The target is a dirigent protein from Lamiales.

Target sequence: MSNATNQSPKAVENWMENLKQSKPKVTKLHFYYHNSRNPEMNLSAVQVASAPVFSAQPPYFGVLTITDDPLTAGPEISSKRVGYAQGFYATSSLEEVSMLMGVTFVFTDGECNGSTLAVLGRNPIEERYRELPIVGGTGVFRLARGIVTLQTYFFNFTMALAIVEMNVVALHY

Starting nanobody, numbered sequentially along the chain: QLQLVESGGGLVQAGGSMRLSCAASRNDDILTLGWHRQAPGKQRELVAKIWIWGPFYADSVKGRFTISRDNTKNTVYLQMNSLKVEDTAVYYCAAADVVEGKTYWGQGTQVTVSS

Backbone model:
């Protein structure tokens, strides 16, 4: 059964009033993010736009992809589902292999069920470790800030599949 | 481990063409394949690289060089047209392994453009 935070206007007002008495806390999460652009392999991402002015000559700047990517406890897609990363990524550099990534982690299991974390930042995907900021959250993560560290666990060009290990450090109340 | 085997370099007259090839020993975890070059006394610079949404080119080679990737052979090609004396350099194949966060390099192949 879900333990979603009460989101009524009155409950939110009461939560804000009680915030003056609350101590900050840190929550750490660990999961695997699965991005598939392959219709035969748990398709979870689709390219929806590209900039035609760059199509005749590289780089392919301005490519936008929408995602609903599963989050799992282990690296296998069949391992326990803990949520979804819903949002987009876009090629945003004329010279570097990097993307602007904007996703909401929507949790569907455990103590965080029904809560979200919002992430928006630059993802230089060739680096071993990348950090993206947590810019907010809902439910148990109201007013959250923090860091998501990304590292690629598996990538296959031909399969059009990436698995990214994510470590979350969220400061909230 | 990743091995990169380059071929195709040599001597060519200005205005001529040349094709470089680089065979990679695996495709796993390799996002980007490409070419860098280093002229005598200069720093190594990117020439071209290719990833899932196509290639990037250095400004100095746009319109003259074309990079392509054959995933069935794990091979990247650099077609160099309208060659100039300033294109003279050792050309290195490079592969970005995104799991390790490491770039692998080939041994290099000399390209010499004579006037």

All structures and binding effects described here are predicted by computation, and none is measured in the laboratory.

In round 1, introducing Trp53Val into the binder's CDR2 is predicted to impair binding. The mutation trades a large aromatic ring for a small branched side chain, but neither sequence can be placed reliably on the target, so contacts cannot explain the decline. The starting design remains the parent sequence.

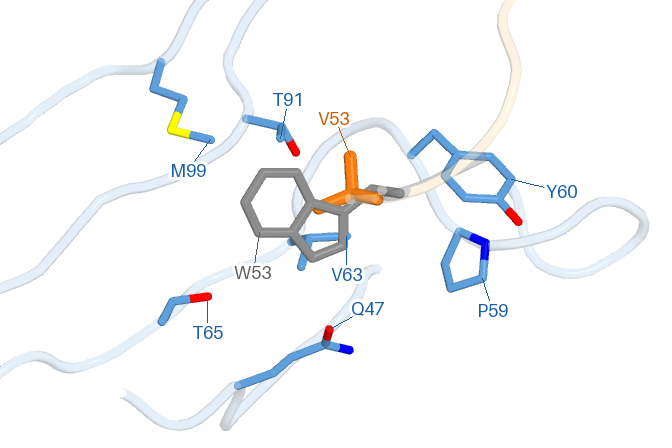
Trp53Val near target Gln47, Pro59, Tyr60, Val63, Thr91 and Met99, with the old side chain gray, the new one orange and target residues blue. The close-ups each come from a single predicted structure, whose polar contacts are dashed; the discussion ignores those that don't recur across predictions.

In round 2, there is reason to expect that Leu31Arg in CDR1, together with Ile52Pro and Tyr57Phe in CDR2, makes binding weaker. The binding mode is uncertain before and after, and the effects of the three mutations cannot be separated.

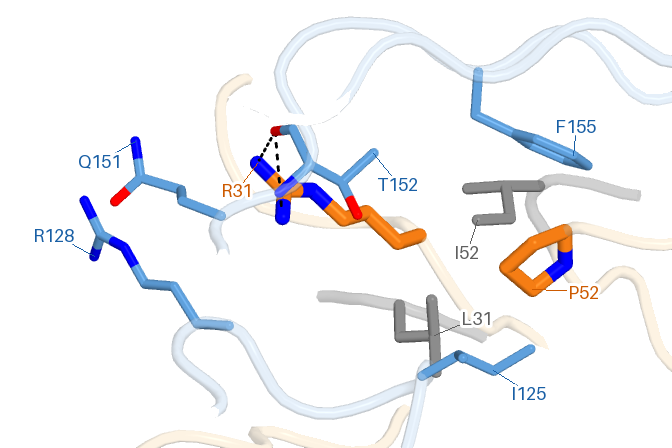
Leu31Arg and Ile52Pro near target Ile125, Arg128, Thr152 and Phe155, with the parent superposed on the variant's pose.

For Val99Leu in CDR3, in round 3, predicted affinity declines from that of the parent sequence. The side chain stays hydrophobic and grows by one carbon, but without a dependable model of either complex the cause is unclear.

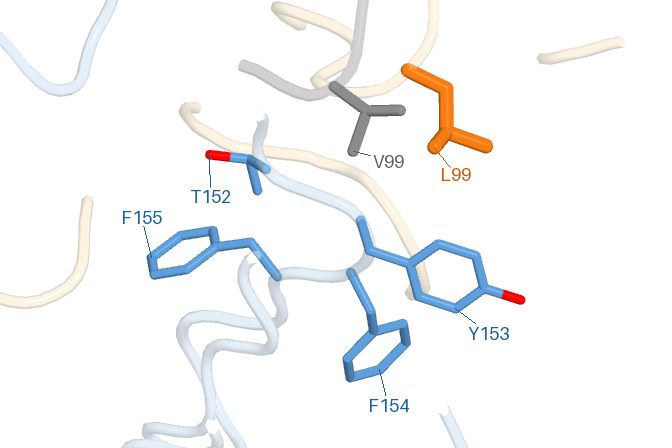
Val99Leu near target Thr152, Tyr153, Phe154 and Phe155.

When introduced in round 4, Ala96Arg in CDR3 greatly improves predicted binding. With alanine the binder has no well-defined placement, whereas Arg96 lies against target Glu126 and forms a hydrogen bond to its backbone. A long, positively charged side chain plausibly suits this acidic loop and helps fix the binder's orientation. The mutation is carried into the parent sequence.

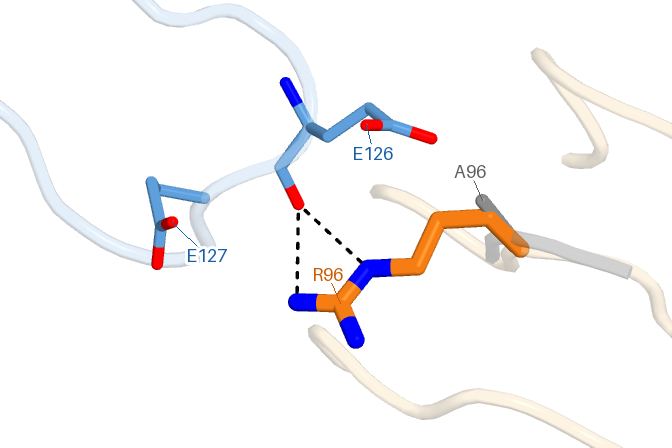
Ala96Arg near target Glu126 and Glu127.

In round 5, Trp53Phe is expected to make binding neither appreciably stronger nor weaker. Binder Trp53 rests against target Arg37, Val63 and Thr91. Phe53 keeps Val63 and Thr91, gives up Arg37, and adds Tyr89, Met99 and a main-chain hydrogen bond with Tyr60. These changes appear to balance, and the parent sequence keeps tryptophan.

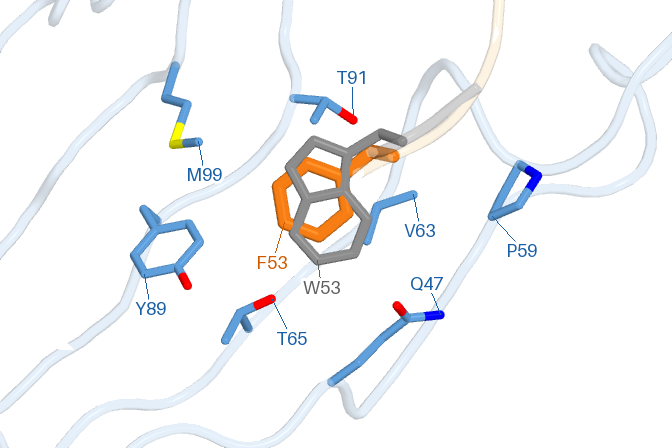
Trp53Phe near target Gln47, Val63, Tyr89, Thr91 and Met99.

For Lys49Val in CDR2, in round 6, computed affinity falls far below that of the parent sequence. Binder Lys49 forms a salt bridge with target Glu126 and contacts Val97, while the variant cannot be positioned with confidence. Valine has neither the charge nor the reach for that bridge, which probably contributes to the loss.

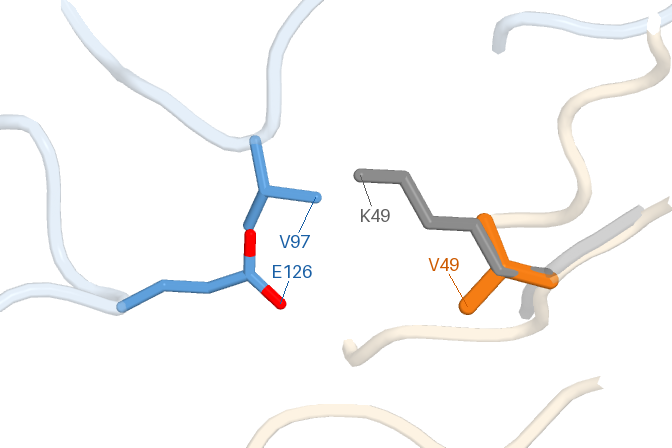
Lys49Val near target Val97 and Glu126, overlaid on the parent's pose.

Introducing Val98Glu into CDR3 in round 7 severely impairs modelled binding. Binder Val98 sits against target Glu126, Thr152 and Phe155, and with glutamate no reliable complex emerges. A carboxylate here would likely be repelled by Glu126 and poorly accommodated beside the aromatic ring.

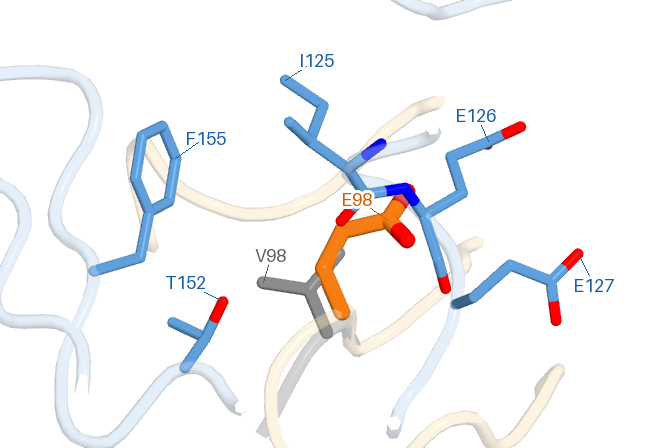
Val98Glu near target Glu126, Glu127, Thr152 and Phe155, overlaid on the parent's pose.

In round 8, there is reason to expect that Ile30Leu in CDR1 makes binding much weaker. Either residue only grazes target Phe155 and Phe157, so the effect seems indirect, perhaps through the shape of the loop. Binder Asn27 and Thr32 lose their hydrogen bonds to target Thr158 and Glu126, respectively, and binder Lys49 leaves target Val97. New packing of binder Leu31 and Trp51 against Glu126, and of binder Trp53 against Val97, evidently does not compensate.

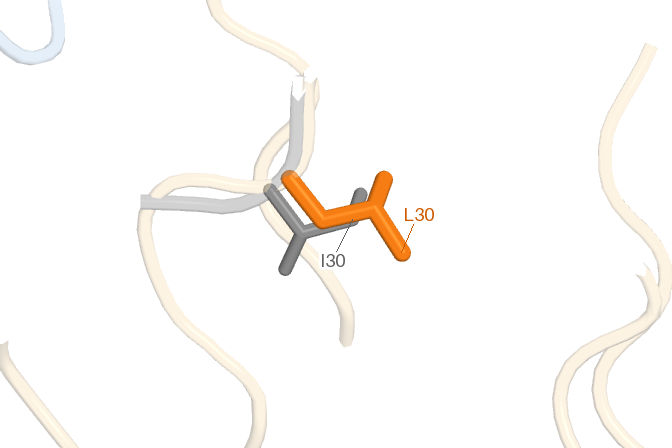
Ile30Leu, with no target residue near enough to be drawn.

For round 9, which combines Asn27His, Leu31Met and Gly54Asn, predicted affinity drops steeply relative to the parent sequence. In the parent, Asn27 hydrogen-bonds to target Thr158, Leu31 nestles against target Ile125 and Phe155, and Gly54 lightly brushes target Tyr60. The variant's placement is uncertain, and no single mutation can be blamed.

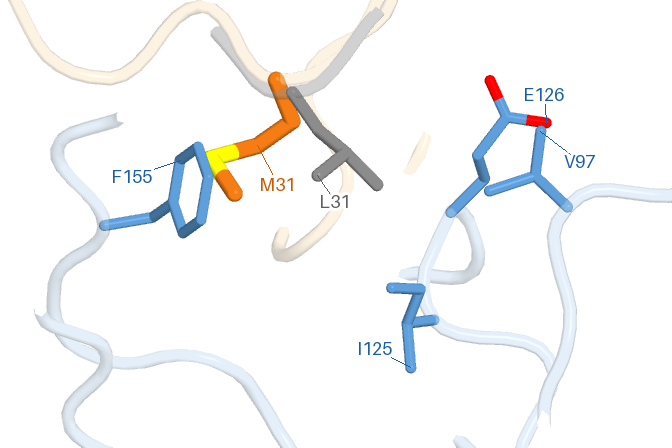
Leu31Met near target Val97, Ile125, Glu126 and Phe155, overlaid on the parent's pose.

When introduced together in round 10, Asp29Met, Lys49Phe and Pro55Tyr are predicted to impair binding greatly. Binder Asp29 hydrogen-bonds to the backbone of target Phe155 through both main chain and side chain, and binder Pro55 rests on target Tyr60. The variant, which has no trustworthy pose, removes the polar group at 29 and the lysine that pairs with target Glu126. Either loss could matter, as could the added bulk at 55.

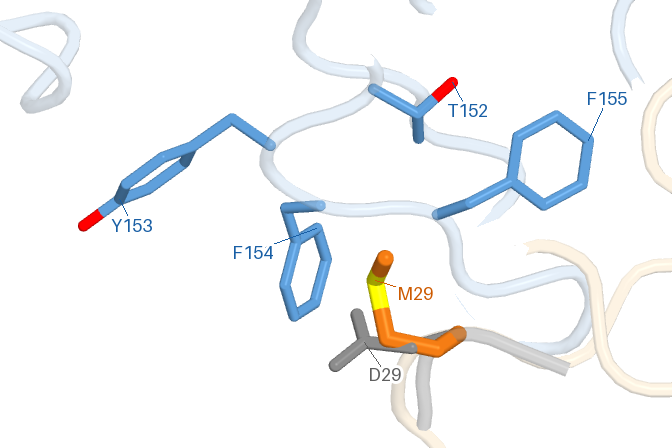
Asp29Met near target Thr152, Tyr153, Phe154 and Phe155.

In round 11, Trp51Leu in CDR2 is expected to weaken binding. Binder Trp51 covers a largely nonpolar patch formed by target Thr91, Val97, Met99 and Ile125, whereas leucine only skims Tyr60, Val97 and Phe157. Binder Lys49 also loses its salt bridge and its contact with Val97, and binder Pro55 loses its packing against Tyr60. The broad indole ring thus seems both to fill the patch and to support its neighbors.

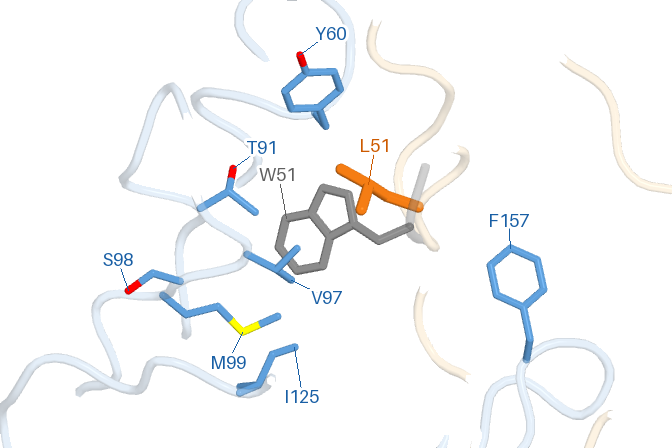
Trp51Leu near target Tyr60, Thr91, Val97, Met99, Ile125 and Phe157.

For Trp53Leu, in round 12, modelled affinity declines from that of the parent sequence. Leucine keeps the contacts with target Arg37 and Val63 but loses Thr91. Elsewhere, binder Leu31 gains target Glu126 and binder Val98 loses target Phe155. Alongside the valine and phenylalanine variants, this suggests that position 53 needs an aromatic ring to span the target's strands.

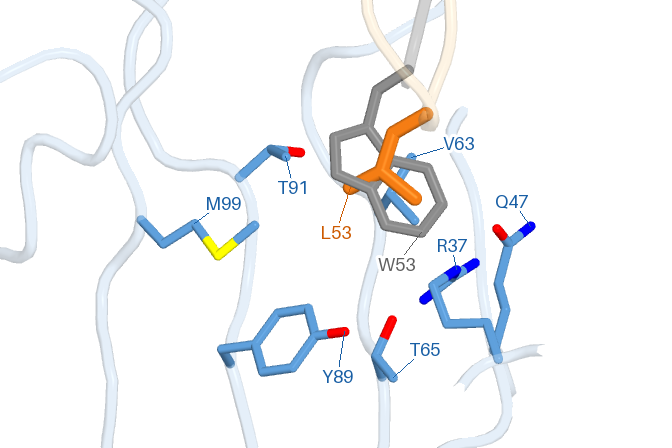
Trp53Leu near target Arg37, Val63, Tyr89, Thr91 and Met99.

Introducing Asp28Phe, Asp29Asn and Pro55Thr in round 13 improves predicted binding. Position 28 exchanges a hydrogen bond to target Asn156 for glancing contact with Phe154, Phe155 and Asn156. Binder Asn29 preserves the hydrogen bonding to Phe155, and position 55 goes from packing against target Tyr60 to brushing Pro58, Pro59 and Tyr60. Binder Leu31 gains target Glu126, while binder Lys49 and Val98 lose target Val97 and Phe155, respectively. These contacts do not clearly explain the gain. Removing two negative charges may help against a site rich in glutamate, but no mutation is isolated. All three enter the parent sequence.

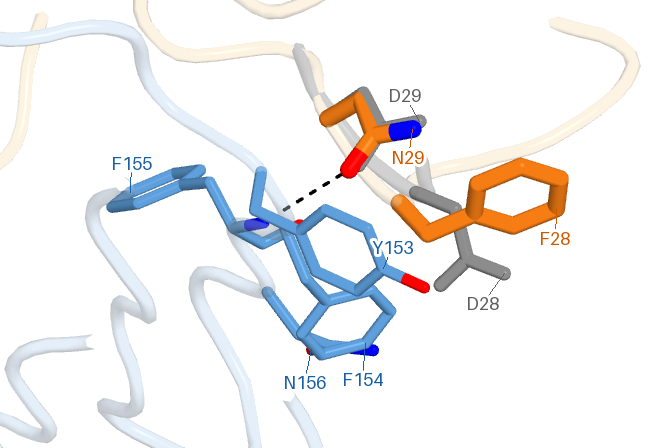
Asp29Asn and Asp28Phe near target Tyr153, Phe154, Phe155 and Asn156.

In round 14, there is reason to expect that Leu31Tyr makes binding far weaker. Binder Leu31 fits among target Ile125, Glu126 and Phe155, and the tyrosine variant has no well-supported binding mode. The larger, rigid ring probably does not fit this space.

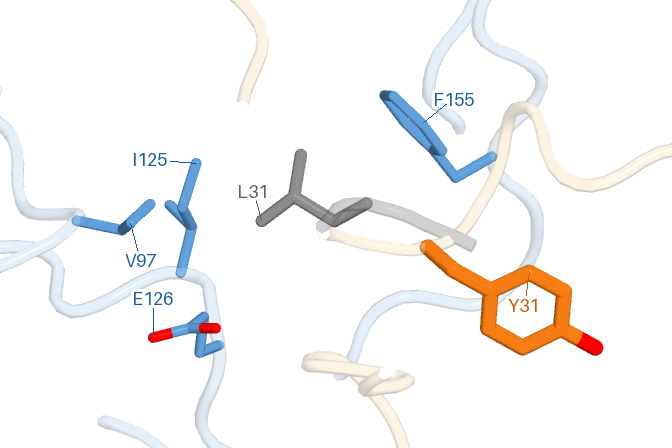
Leu31Tyr near target Val97, Ile125, Glu126 and Phe155, overlaid on the parent's pose.

For Trp53Phe, tested again in round 15, predicted affinity improves on that of the parent sequence. In this background Trp53 contacts target Arg37, Val63, Tyr89, Thr91 and Met99 and hydrogen-bonds to Gln47. Phenylalanine gives up that bond but retains the packing, and binder Ile50 and Thr55 now settle against target Pro59. The smaller ring may let CDR2 seat more closely, although the neutral result in round 5 indicates that the benefit depends on the surrounding sequence. The mutation is kept.

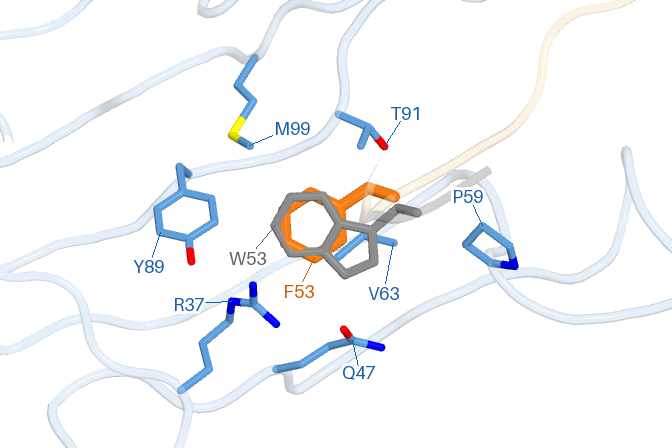
Trp53Phe near target Arg37, Gln47, Pro59, Val63, Tyr89, Thr91 and Met99.

When introduced in round 16, Asn27Phe, Ile52Leu and Phe53Leu sharply impair computed binding. In the parent, Asn27 makes only marginal contact with target Asn156 and Thr158, Ile52 lies against target Phe155 and Phe157, and Phe53 covers the patch around target Tyr89. The variant cannot be placed reliably. Losing the ring at 53 may contribute, as in round 12, but the individual effects are unresolved.

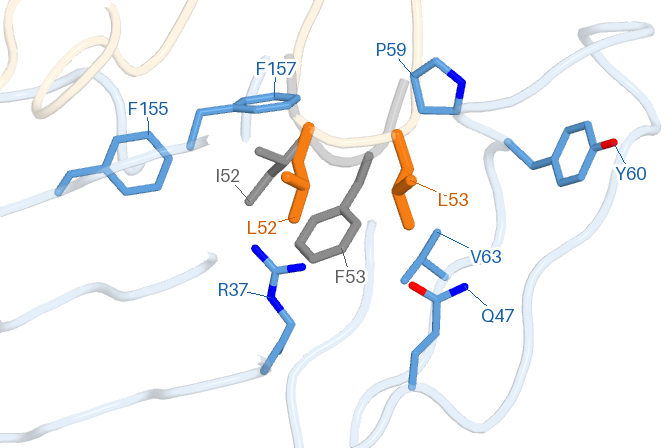
Phe53Leu and Ile52Leu near target Arg37, Val63, Phe155 and Phe157, overlaid on the parent's pose.

In round 17, Asn29Gly is expected to make binding much weaker. Binder Asn29 holds the backbone of target Phe155 through main-chain and side-chain hydrogen bonds, and with glycine the complex is no longer well defined. The missing side chain and a more flexible CDR1 are both plausible causes.

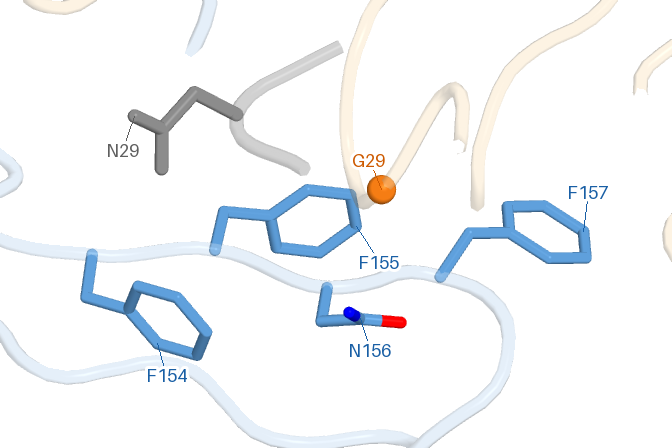
Asn29Gly near target Phe154, Phe155, Asn156 and Phe157, overlaid on the parent's pose.

For round 18, which combines Asn29Trp, Leu31Trp and Phe56Arg, predicted affinity lies far below that of the parent sequence. In the parent, Asn29 bonds to target Phe155, Leu31 contacts target Ile125 and Phe155, and Phe56 lies along the target loop from Leu94 to Val97. No convincing pose is found for the variant. Crowding by the tryptophans or loss of the ring at 56 could each be responsible.

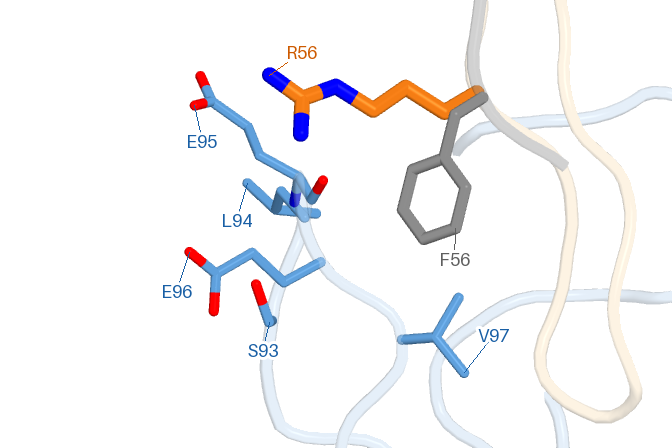
Phe56Arg near target Ser93, Leu94, Glu95, Glu96 and Val97, overlaid on the parent's pose.

The best-ranked design is that of round 15, which carries Asp28Phe, Asp29Asn, Trp53Phe, Pro55Thr and Ala96Arg. It is predicted to bind far better than the starting nanobody, and its interface is modelled with confidence.

Final sequence: QLQLVESGGGLVQAGGSMRLSCAASRNFNILTLGWHRQAPGKQRELVAKIWIFGTFYADSVKGRFTISRDNTKNTVYLQMNSLKVEDTAVYYCAARDVVEGKTYWGQGTQVTVSS

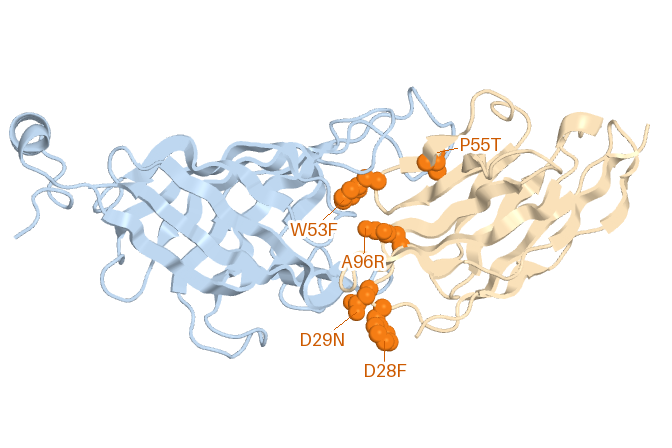
The whole final complex, with the target pale blue, the binder pale orange and side chains that differ from the start as orange spheres.

The predictions favor a binder that surrounds target Glu126 with positive and polar groups: Arg96 at its backbone, Lys49 in a salt bridge and Thr32 in a hydrogen bond. They also favor aromatic residues in CDR2, with Trp51 over target Val97, Met99 and Ile125, Phe56 along the loop containing target Leu94, and a ring at 53, preferably phenylalanine in the final background, across target Val63, Tyr89 and Thr91. Binder position 29 is best served by a short polar side chain, asparagine or aspartate, that bonds to the backbone of target Phe155. Nearby, the binder's aliphatic Leu31, Ile52, Val98 and Val99 together cover target Ile125, Thr152, Phe155 and Phe157. Binder Ile50 and Thr55 add support at target Pro59, as do framework Arg69 and Asn71 at target Phe157.

The predictions disfavor removing the charge at binder position 49, adding an acid at 98, replacing the rings at 51 or 53 with aliphatic side chains, and placing glycine at 29 or a bulky aromatic at 31. Even a conservative exchange with little direct contact, such as Ile30Leu, can carry a large predicted cost.